A phenylalanine sat on a strand of the target, flanked by valines, with acidic side chains and a short loop close by. That patch was our binding site on the glycine cleavage system H protein of Pycnococcus provasolii.

Here is the target sequence: MALASACSFLARNSLNGALSFSSVSARSASPAVIGNAFSRAYAKVVDGLKYYEEHEWIKMDGNVATMGITDHAQEALGDIVFVDLPEVGSTIEAKESIGAVESVKAASDIYTPVSGTVLEVNSALADEPGTVNSDAYGNGWMIKLDLTKPAELDSLMDAAAYEKFCESS

And here is the 76-residue minibinder we started from: GPSDESLEEMLERFSKFYLRVKKRNPELAEQALKGFLILPIETLEEWAEYAKRKGDKETYDAVMKLIEEKKAKEAQ

Here is the predicted structure of the unmutated complex.
């Protein structure tokens, strides 16, 4: 009987730095691709992207930003069961919580590092949210934005800075 | 961190998630429940018992359907 203890309502956890240390993930089925991390299951960081301290990534293609969560974030979350994304046409502002990820281990907000109008959401994630775990930087993308304040990209980290950020966190 | 959740805290989070999505879109909530098929059957059974204990009939009924779906998949 758990009656004397509160079945406590927990506030949603945010991704504010809590994700960087708790993940030692089971390896994928492709060990040869991960050969540079040989005896370790380290999260990947992709060159050419911009990174936010809440563990979102940005890929630019012309004036369109594609956004998702990093391999560090998906590892810390574990198996993802649902991704709650904004509506197409929404206007979002930098540093705003725009959606959420629900996993077996945790729930976490998705933060946008940049302001813009949502052009597209990845509707495939409604059927297969685990794509975020298996292909965080590719098919696991979440939204595409038309940026309203492109200068906001200047405050984001490149891959090398993000790697150092994750090591010191 | 986020991974220090007790079993009851986890089950409460799952129940609140389901009810929140269902309020917004019942069809989406049914689809979202399919994501939980990755859980062991024992965890789904604990979730159903938790929902029953809390008087949360909506979650209980939904999780019982999910348990039946998981049993059917494992029987084949």
């Amino acid at each position: 009987m758990a009656l004397a203890s509160a079945c406590s309502f927990l506030a949603r956890n945010s991704l504010n730095g809590a994700l960087s240390f708790s993940s030692v993930s089971a390896r994928s089925a492709s060990p040869a691709v991960i050969g540079n991390a040989f005896s370790r299951a380290y999260a990947k960081v992709v060159d050419g992207l911009k990174y936010y301290e809440e563990h979102e990534w940005i890929k630019m293609d012309g004036n369109v930003a594609t956004m998702g969560i990093t391999d560090h974030a998906q590892e810390a979350l574990g198996d993802i069961v649902f991704v709650d994304l904004p509506e197409v046409g929404s206007t979002i502002e930098a540093k705003e919580s725009i959606g959420a990820v629900e996993s077996v281990k945790a729930a976490s907000d998705i933060y946008t590092p940049v302001s813009g109008t949502v052009l597209e959401v990845n509707s495939a994630l409604a059927d297969e949210p685990g794509t975020v775990n298996s292909d965080a930087y590719g098919n696991g993308w979440m939204i595409k934005l038309d940026l309203t304040k492109p200068a906001e990209l200047d405050s984001l980290m490149d891959a090398a800075a993000y790697e150092k950020f994750c090591e010191s966190s | 961190g986020p991974s220090d959740e007790s079993l009851e805290e986890m089950l409460e989070r799952f129940s609140k998630f389901y009810l929140r999505v269902k309020k917004r879109n019942p069809e989406l909530a049914e689809q979202a429940l399919k994501g939980f098929l990755i859980l062991p059957i024992e965890t789904l059974e604990e979730w159903a018992e938790y929902a029953k204990r809390k008087g949360d009939k909506e979650t209980y009924d939904a999780v019982m359907k999910l348990i039946e779906e998981k049993k059917a998949k494992e029987a084949q």

The structures were all computed, not measured, so take every effect on binding as a prediction.

That phenylalanine was the target's Phe82, and the binder's Phe17, Leu28 and Ala32 rested against it. The binder's first helix also reached the target's acidic Glu102 and Asp84 and the loop around Val104, while its second helix met Val81, Ala126 and Asp127. Each design made one substitution in the baseline, meaning the best binder so far, and was compared with it.

We began with glutamate 5 to tyrosine, in the binder's opening loop, where the glutamate only grazed the target's Lys105. The predicted outcome was a loss of binding. The variant had no reliable placement on the target. Removing a negative charge near a lysine may have mattered, though so faint a contact explained little.

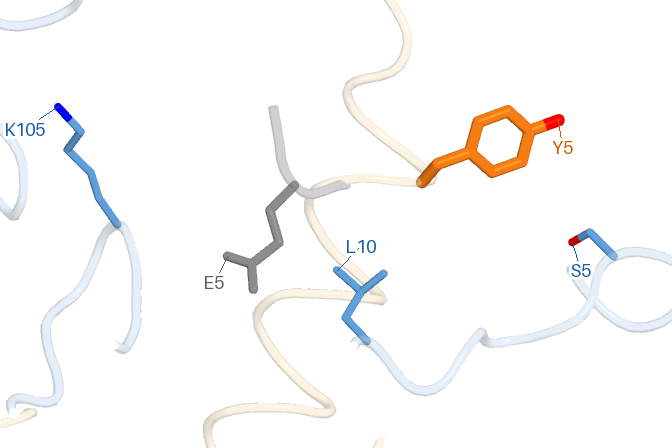
Glutamate 5 to tyrosine, overlaid on the baseline pose near target Lys105, with the old side chain gray, the new one orange and target residues blue. In every panel, a dashed line is a polar contact in that particular model; some don't hold up in repeat predictions, and the text doesn't count them.

Next came arginine 13 to isoleucine, in the first helix. The binder's arginine formed a salt bridge with the target's Glu102, hydrogen-bonded to its backbone from Ser103 through Ala106, and leaned on Ala106. For this variant, the predicted strength of binding shrank sharply. No dependable pose emerged. Isoleucine is short, uncharged and unable to donate side-chain hydrogen bonds, so it presumably could not replace that polar network.

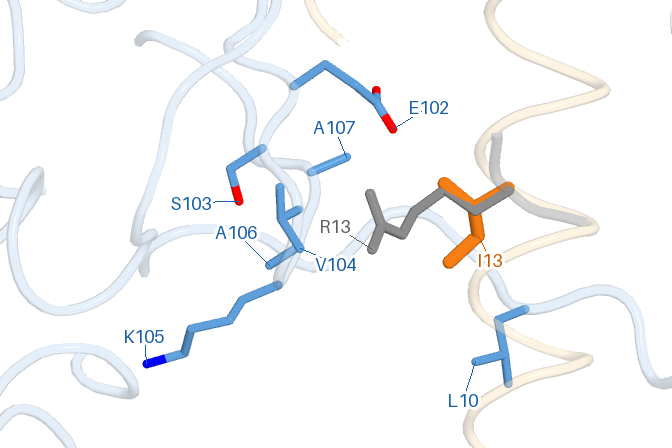
Arginine 13 to isoleucine, overlaid on the baseline pose beside target residues Glu102 through Ala107.

In the second helix we tried phenylalanine 36 to tyrosine, where the binder's ring lay against the target's Val81. With tyrosine installed, the design was predicted to be an inferior binder. Its position on the target became uncertain. Tyrosine adds only a hydroxyl, which may have been awkward to accommodate beside a nonpolar valine.

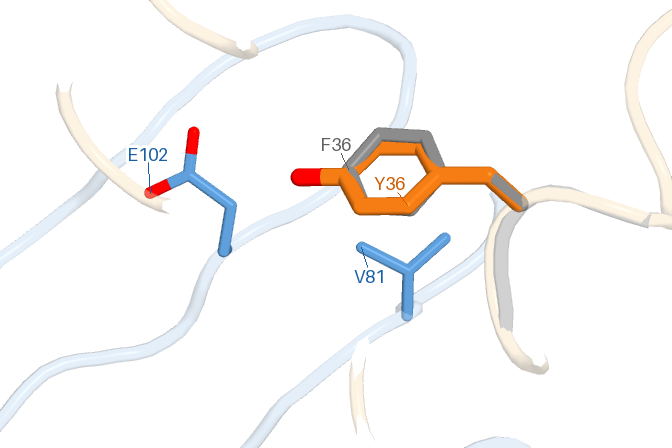
Phenylalanine 36 to tyrosine, overlaid on the baseline pose with target Val81 and Glu102.

One turn back along that helix was alanine 32 to histidine. The alanine's methyl group touched the target's Phe82. The variant's predicted affinity came out about even, and the baseline stayed. Histidine kept the Phe82 contact and hydrogen-bonded to the target's Glu102. The pose shifted, bringing the binder's Phe17, Val21 and Ile38 onto the target's Ala100, Phe82 and Val81, respectively. Additional contacts, then, did not automatically make a better design.

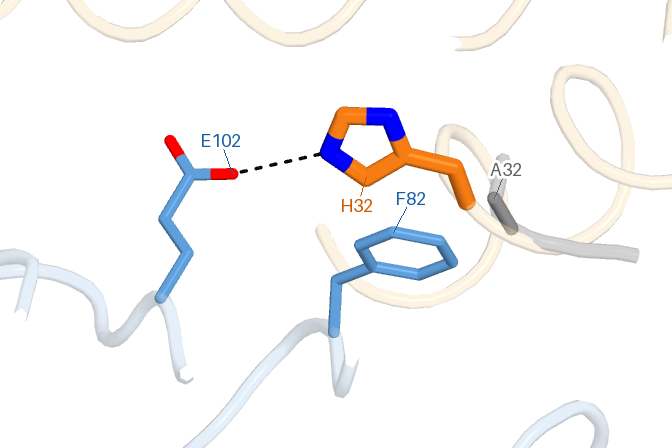
Alanine 32 to histidine, with target Phe82 and Glu102.

Then we had leucine 28 to arginine, at another second-helix position that leaned on the target's Phe82. The outcome in the models was a loss of binding. The complex could not be placed with confidence. Although the target's Asp84 was nearby, a long charged side chain was probably a poor replacement for leucine's compact hydrophobic cover over the ring.

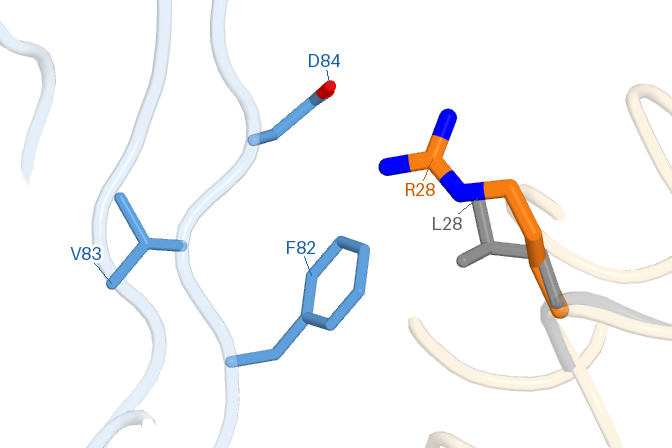
Leucine 28 to arginine, overlaid on the baseline pose with target Phe82, Val83 and Asp84.

Arginine 13 to histidine returned us to the binder residue that held the target's Glu102 and the adjoining backbone. The computed strength of binding fell, and the pose was again unresolved. Histidine can form hydrogen bonds, which might explain why it cost less than isoleucine, but it lacks arginine's reach and dependable positive charge.

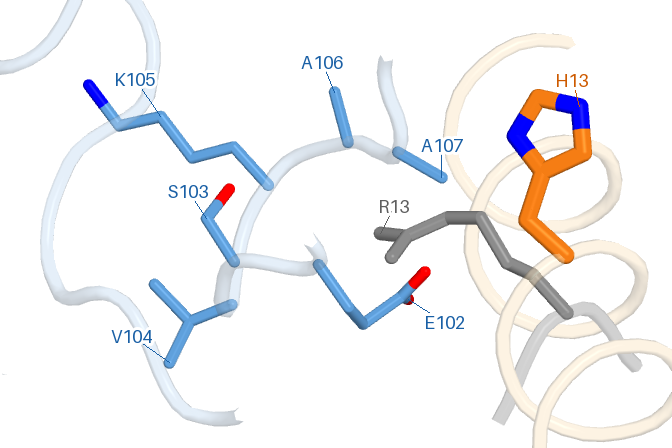
Arginine 13 to histidine, facing target residues Glu102 through Ala107.

With glutamine 31 to lysine, we changed a second-helix residue that rested on the target's Ala126 and hydrogen-bonded to Asp127. The models made this a roughly equivalent binder, so it was not kept. Lysine formed a salt bridge with Asp127 but gave up Ala126, and a shift in pose put the binder's Ile38 against the target's Val81. The gains and losses seemed to cancel.

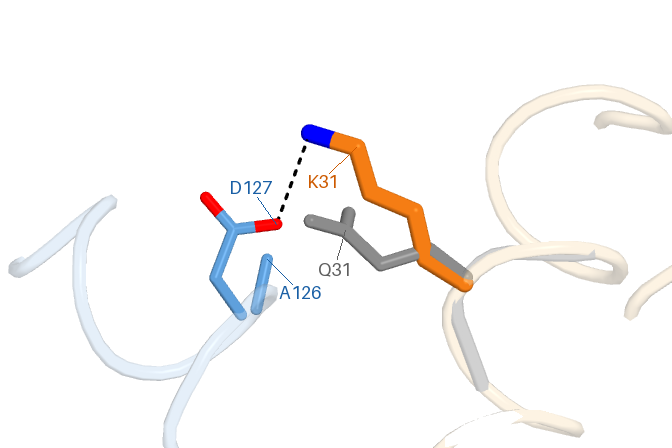
Glutamine 31 to lysine, with the old binder overlaid on the new pose beside target Ala126 and Asp127.

Tyrosine 50 to methionine took us to the binder's third helix, where the tyrosine had no lasting contact with the target. Set against the baseline, the predicted affinity came out behind, with no well-defined pose. The interface contacts did not account for this, although the ring may have supported the binder's own fold.

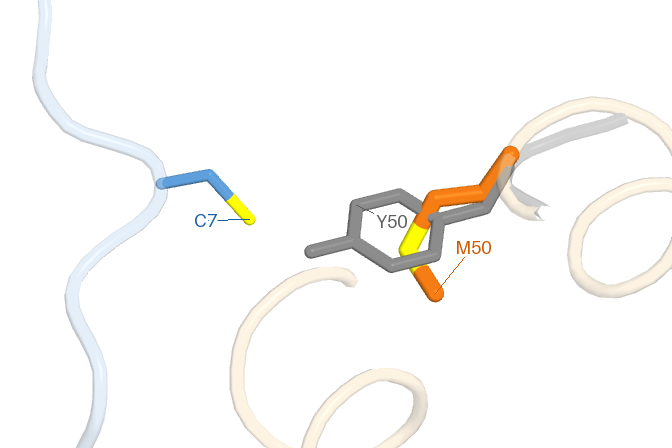
Tyrosine 50 to methionine, overlaid on the baseline pose with target Cys7.

Glutamate 8 to leucine, in the first helix, likewise changed a residue with no consistent partner on the target. The predicted result was weaker binding. The variant found no convincing pose, and there was no lost contact at this position to explain why.

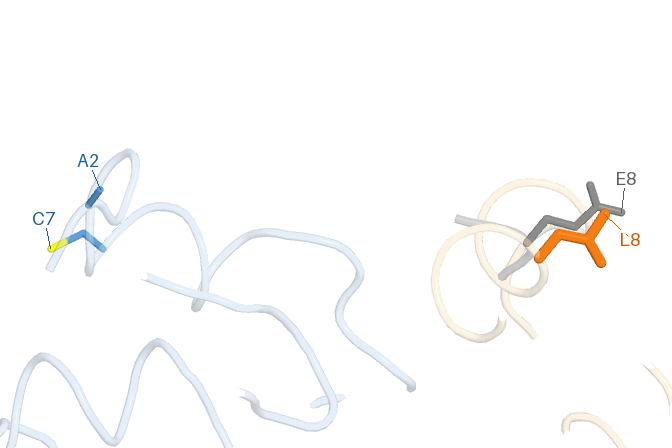
Glutamate 8 to leucine, with target Ala2 and Cys7.

We revisited the second helix with phenylalanine 36 to leucine, replacing the ring that lay on the target's Val81. For this variant, the modelled strength of binding dropped steeply. Its docking was uncertain. Leucine is also hydrophobic, so that property alone was evidently not enough, and the residue's shape probably mattered.

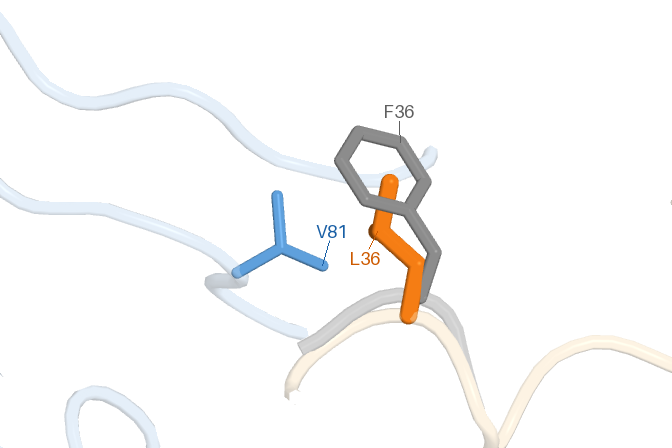
Phenylalanine 36 to leucine, overlaid on the baseline pose beside target Val81.

Near the start of the binder came proline 2 to glutamine. This loop proline just brushed the target's Lys105 and Ala106. With glutamine in place, the design was expected to bind about as well as the baseline, which we retained. Glutamine found no stable partner, while the pose moved and the binder's Ile38 picked up the target's Val81. The proline's light touch had apparently contributed little.

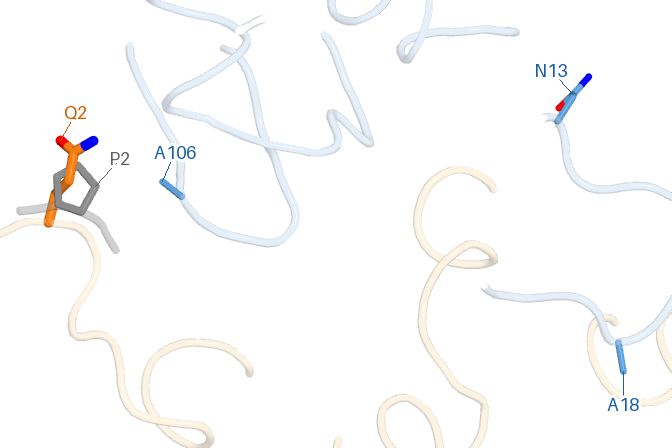
Proline 2 to glutamine, with target Asn13, Ala18 and Ala106.

Glutamate 8 to phenylalanine again replaced the first-helix residue that made no regular contact. The computed affinity came out about level, and the substitution was not carried forward. The pose shifted, but the ring did not engage the target either. Since phenylalanine also removed the charge and added hydrophobic surface, neither change alone explained the earlier result with leucine.

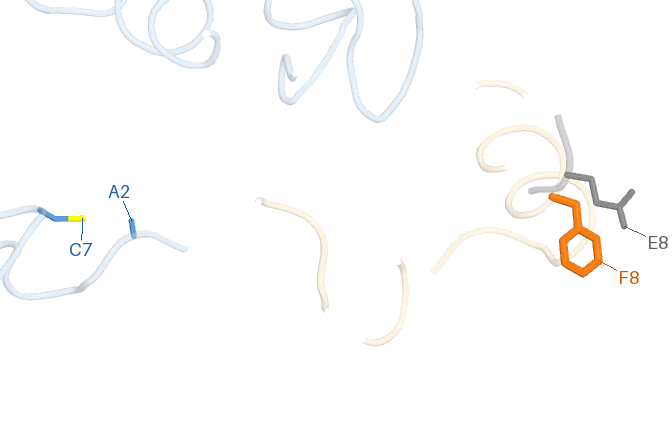
Glutamate 8 to phenylalanine, with target Ala2 and Cys7.

Then came phenylalanine 36 to proline, once more at the second-helix contact with the target's Val81. The predicted outcome was a large gain in binding, and this design became the baseline.

Proline settled against the target's Phe82, and the binder repositioned itself. Its Phe14 left the target's Val104 for Val81 and Phe82, while its Met10 took over on Val104. Its Arg13 gave up the hydrogen bonds to the backbone of Val104 and Lys105. Proline often disrupts a helix, but here its compact ring and constrained backbone may have allowed a closer fit that the bulkier phenylalanine, tyrosine and leucine did not.

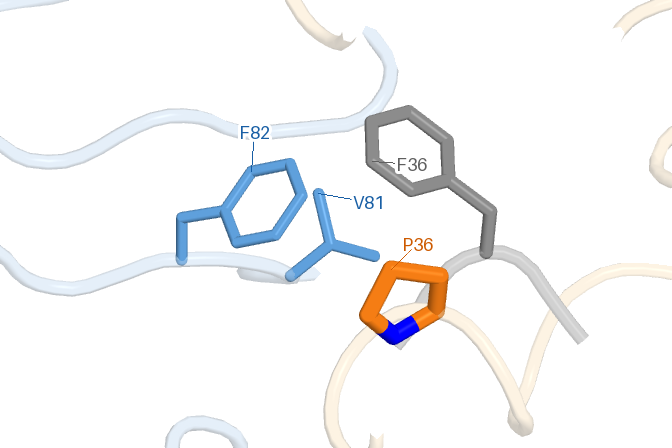
Phenylalanine 36 to proline, with target Val81 and Phe82.

On that new baseline, we tried glycine 35 to lysine. This second-helix glycine lay in faint contact with the target's Val81, Asp127 and Pro129. The predicted strength of binding declined greatly, and no trustworthy pose remained. Lysine might have paired with Asp127, but there was probably too little room for it where the helix approached the target.

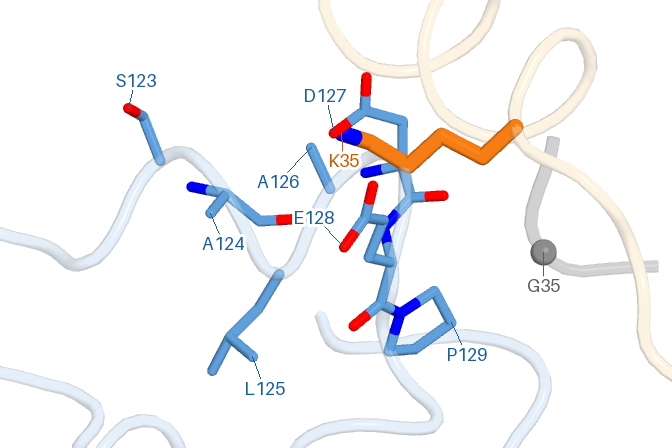
Glycine 35 to lysine, overlaid on the baseline pose beside target residues Ser123 through Pro129.

Glycine 35 to isoleucine put a hydrophobic side chain at that same light contact with the target's Val81, Asp127 and Pro129. The design was predicted to be a far poorer binder, and it too lacked a settled pose. With charged and nonpolar replacements faring alike, the likely requirement was glycine's small size or its backbone freedom next to the proline.

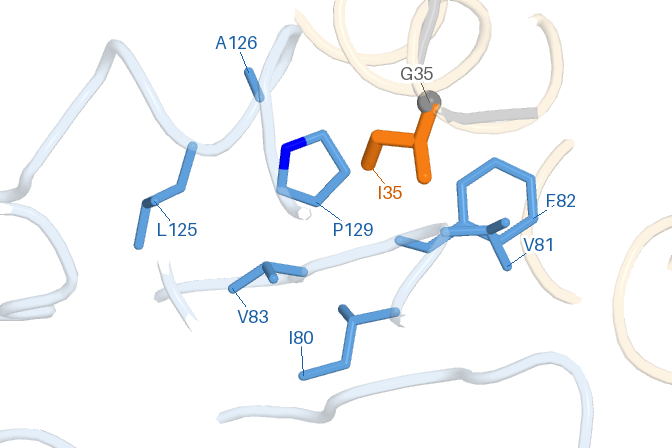
Glycine 35 to isoleucine, overlaid on the baseline pose with target Val81, Phe82, Ala126 and Pro129.

Back in the first helix was phenylalanine 14 to methionine. The binder's ring now lay against the target's Val81, Phe82 and Ser103. The modelled affinity came out far behind the baseline, and the binding arrangement was unclear. A flexible methionine presumably could not reproduce the broad, rigid face that spanned those residues.

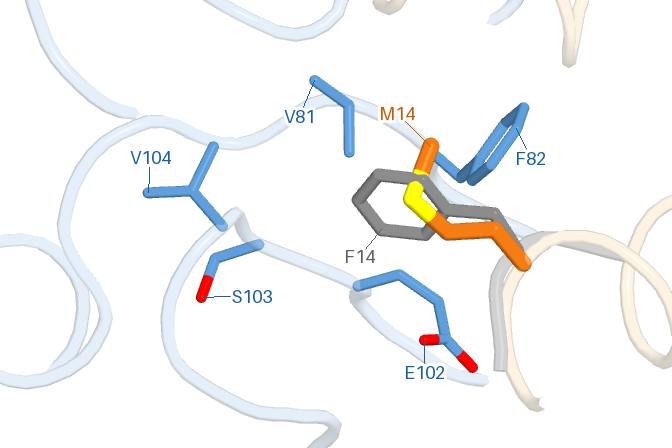
Phenylalanine 14 to methionine, overlaid on the baseline pose with target Val81, Phe82 and Ser103.

Alanine 32 to histidine then came up again, this time alongside Pro36, with the binder's alanine still touching the target's Phe82. The predicted outcome was a gain in binding, and the substitution was kept. Histidine now lay against both Phe82 and Ala126. The binder's Pro36 added a contact with the target's Val81, while its Phe17 lost one with Val83. The same substitution had made no real difference earlier, so the pose brought about by proline probably gave histidine a better space to fill.

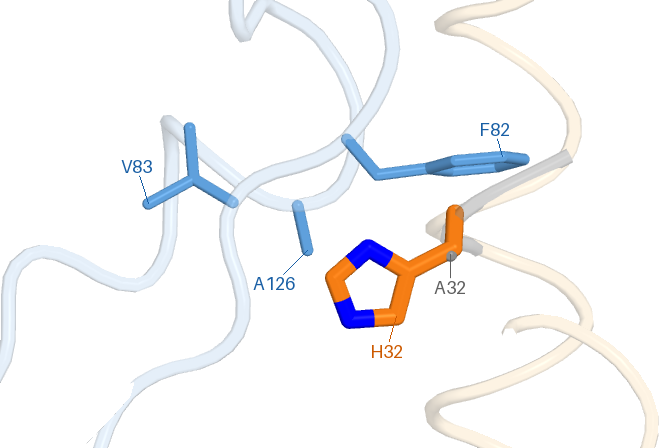
Alanine 32 to histidine, with target Phe82, Val83 and Ala126.

The best design overall therefore carried phenylalanine 36 to proline and alanine 32 to histidine. It was predicted to bind far better than the starting design, with a confidently modelled interface.

Its sequence was: GPSDESLEEMLERFSKFYLRVKKRNPELAEQHLKGPLILPIETLEEWAEYAKRKGDKETYDAVMKLIEEKKAKEAQ

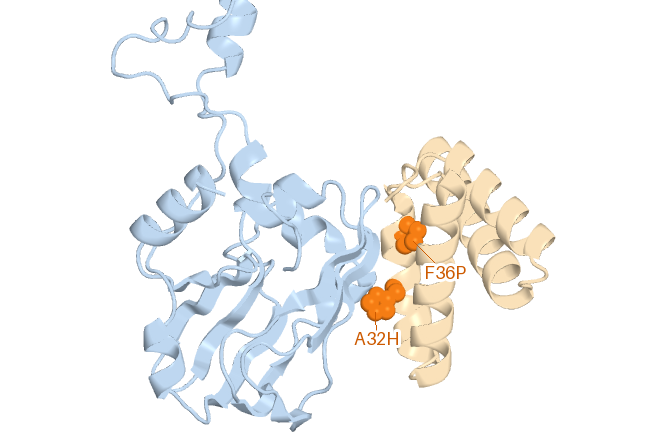
The whole final complex, with the target pale blue, the binder pale orange and the substituted side chains as orange spheres.

So what did this target want? The predictions favored close nonpolar packing around its Val81 and Phe82. On the binder, that meant an aromatic ring at position 14, a compact proline at 36 and, once the proline was present, histidine at 32. The binder's Phe17, Ile38 and Met10 added cover on the target's Phe82, Val81 and Val104, respectively, though none was substituted.

Around that core, the predictions favored arginine at binder position 13, long enough to reach both the target's Glu102 and the neighboring backbone. The binder's Arg20 and Arg24 also formed salt bridges with the target's Asp84, but their importance went untested.

The models argued against shorter side chains at binder position 13, methionine at 14, bulk in place of glycine at 35, and tyrosine or leucine at 36. In the starting pose, they also disfavored arginine at 28 and some changes outside the main contacts, at 5, 8 and 50. Above all, they favored a close fit of shapes around the target's Phe82, with each side chain judged alongside its neighbors.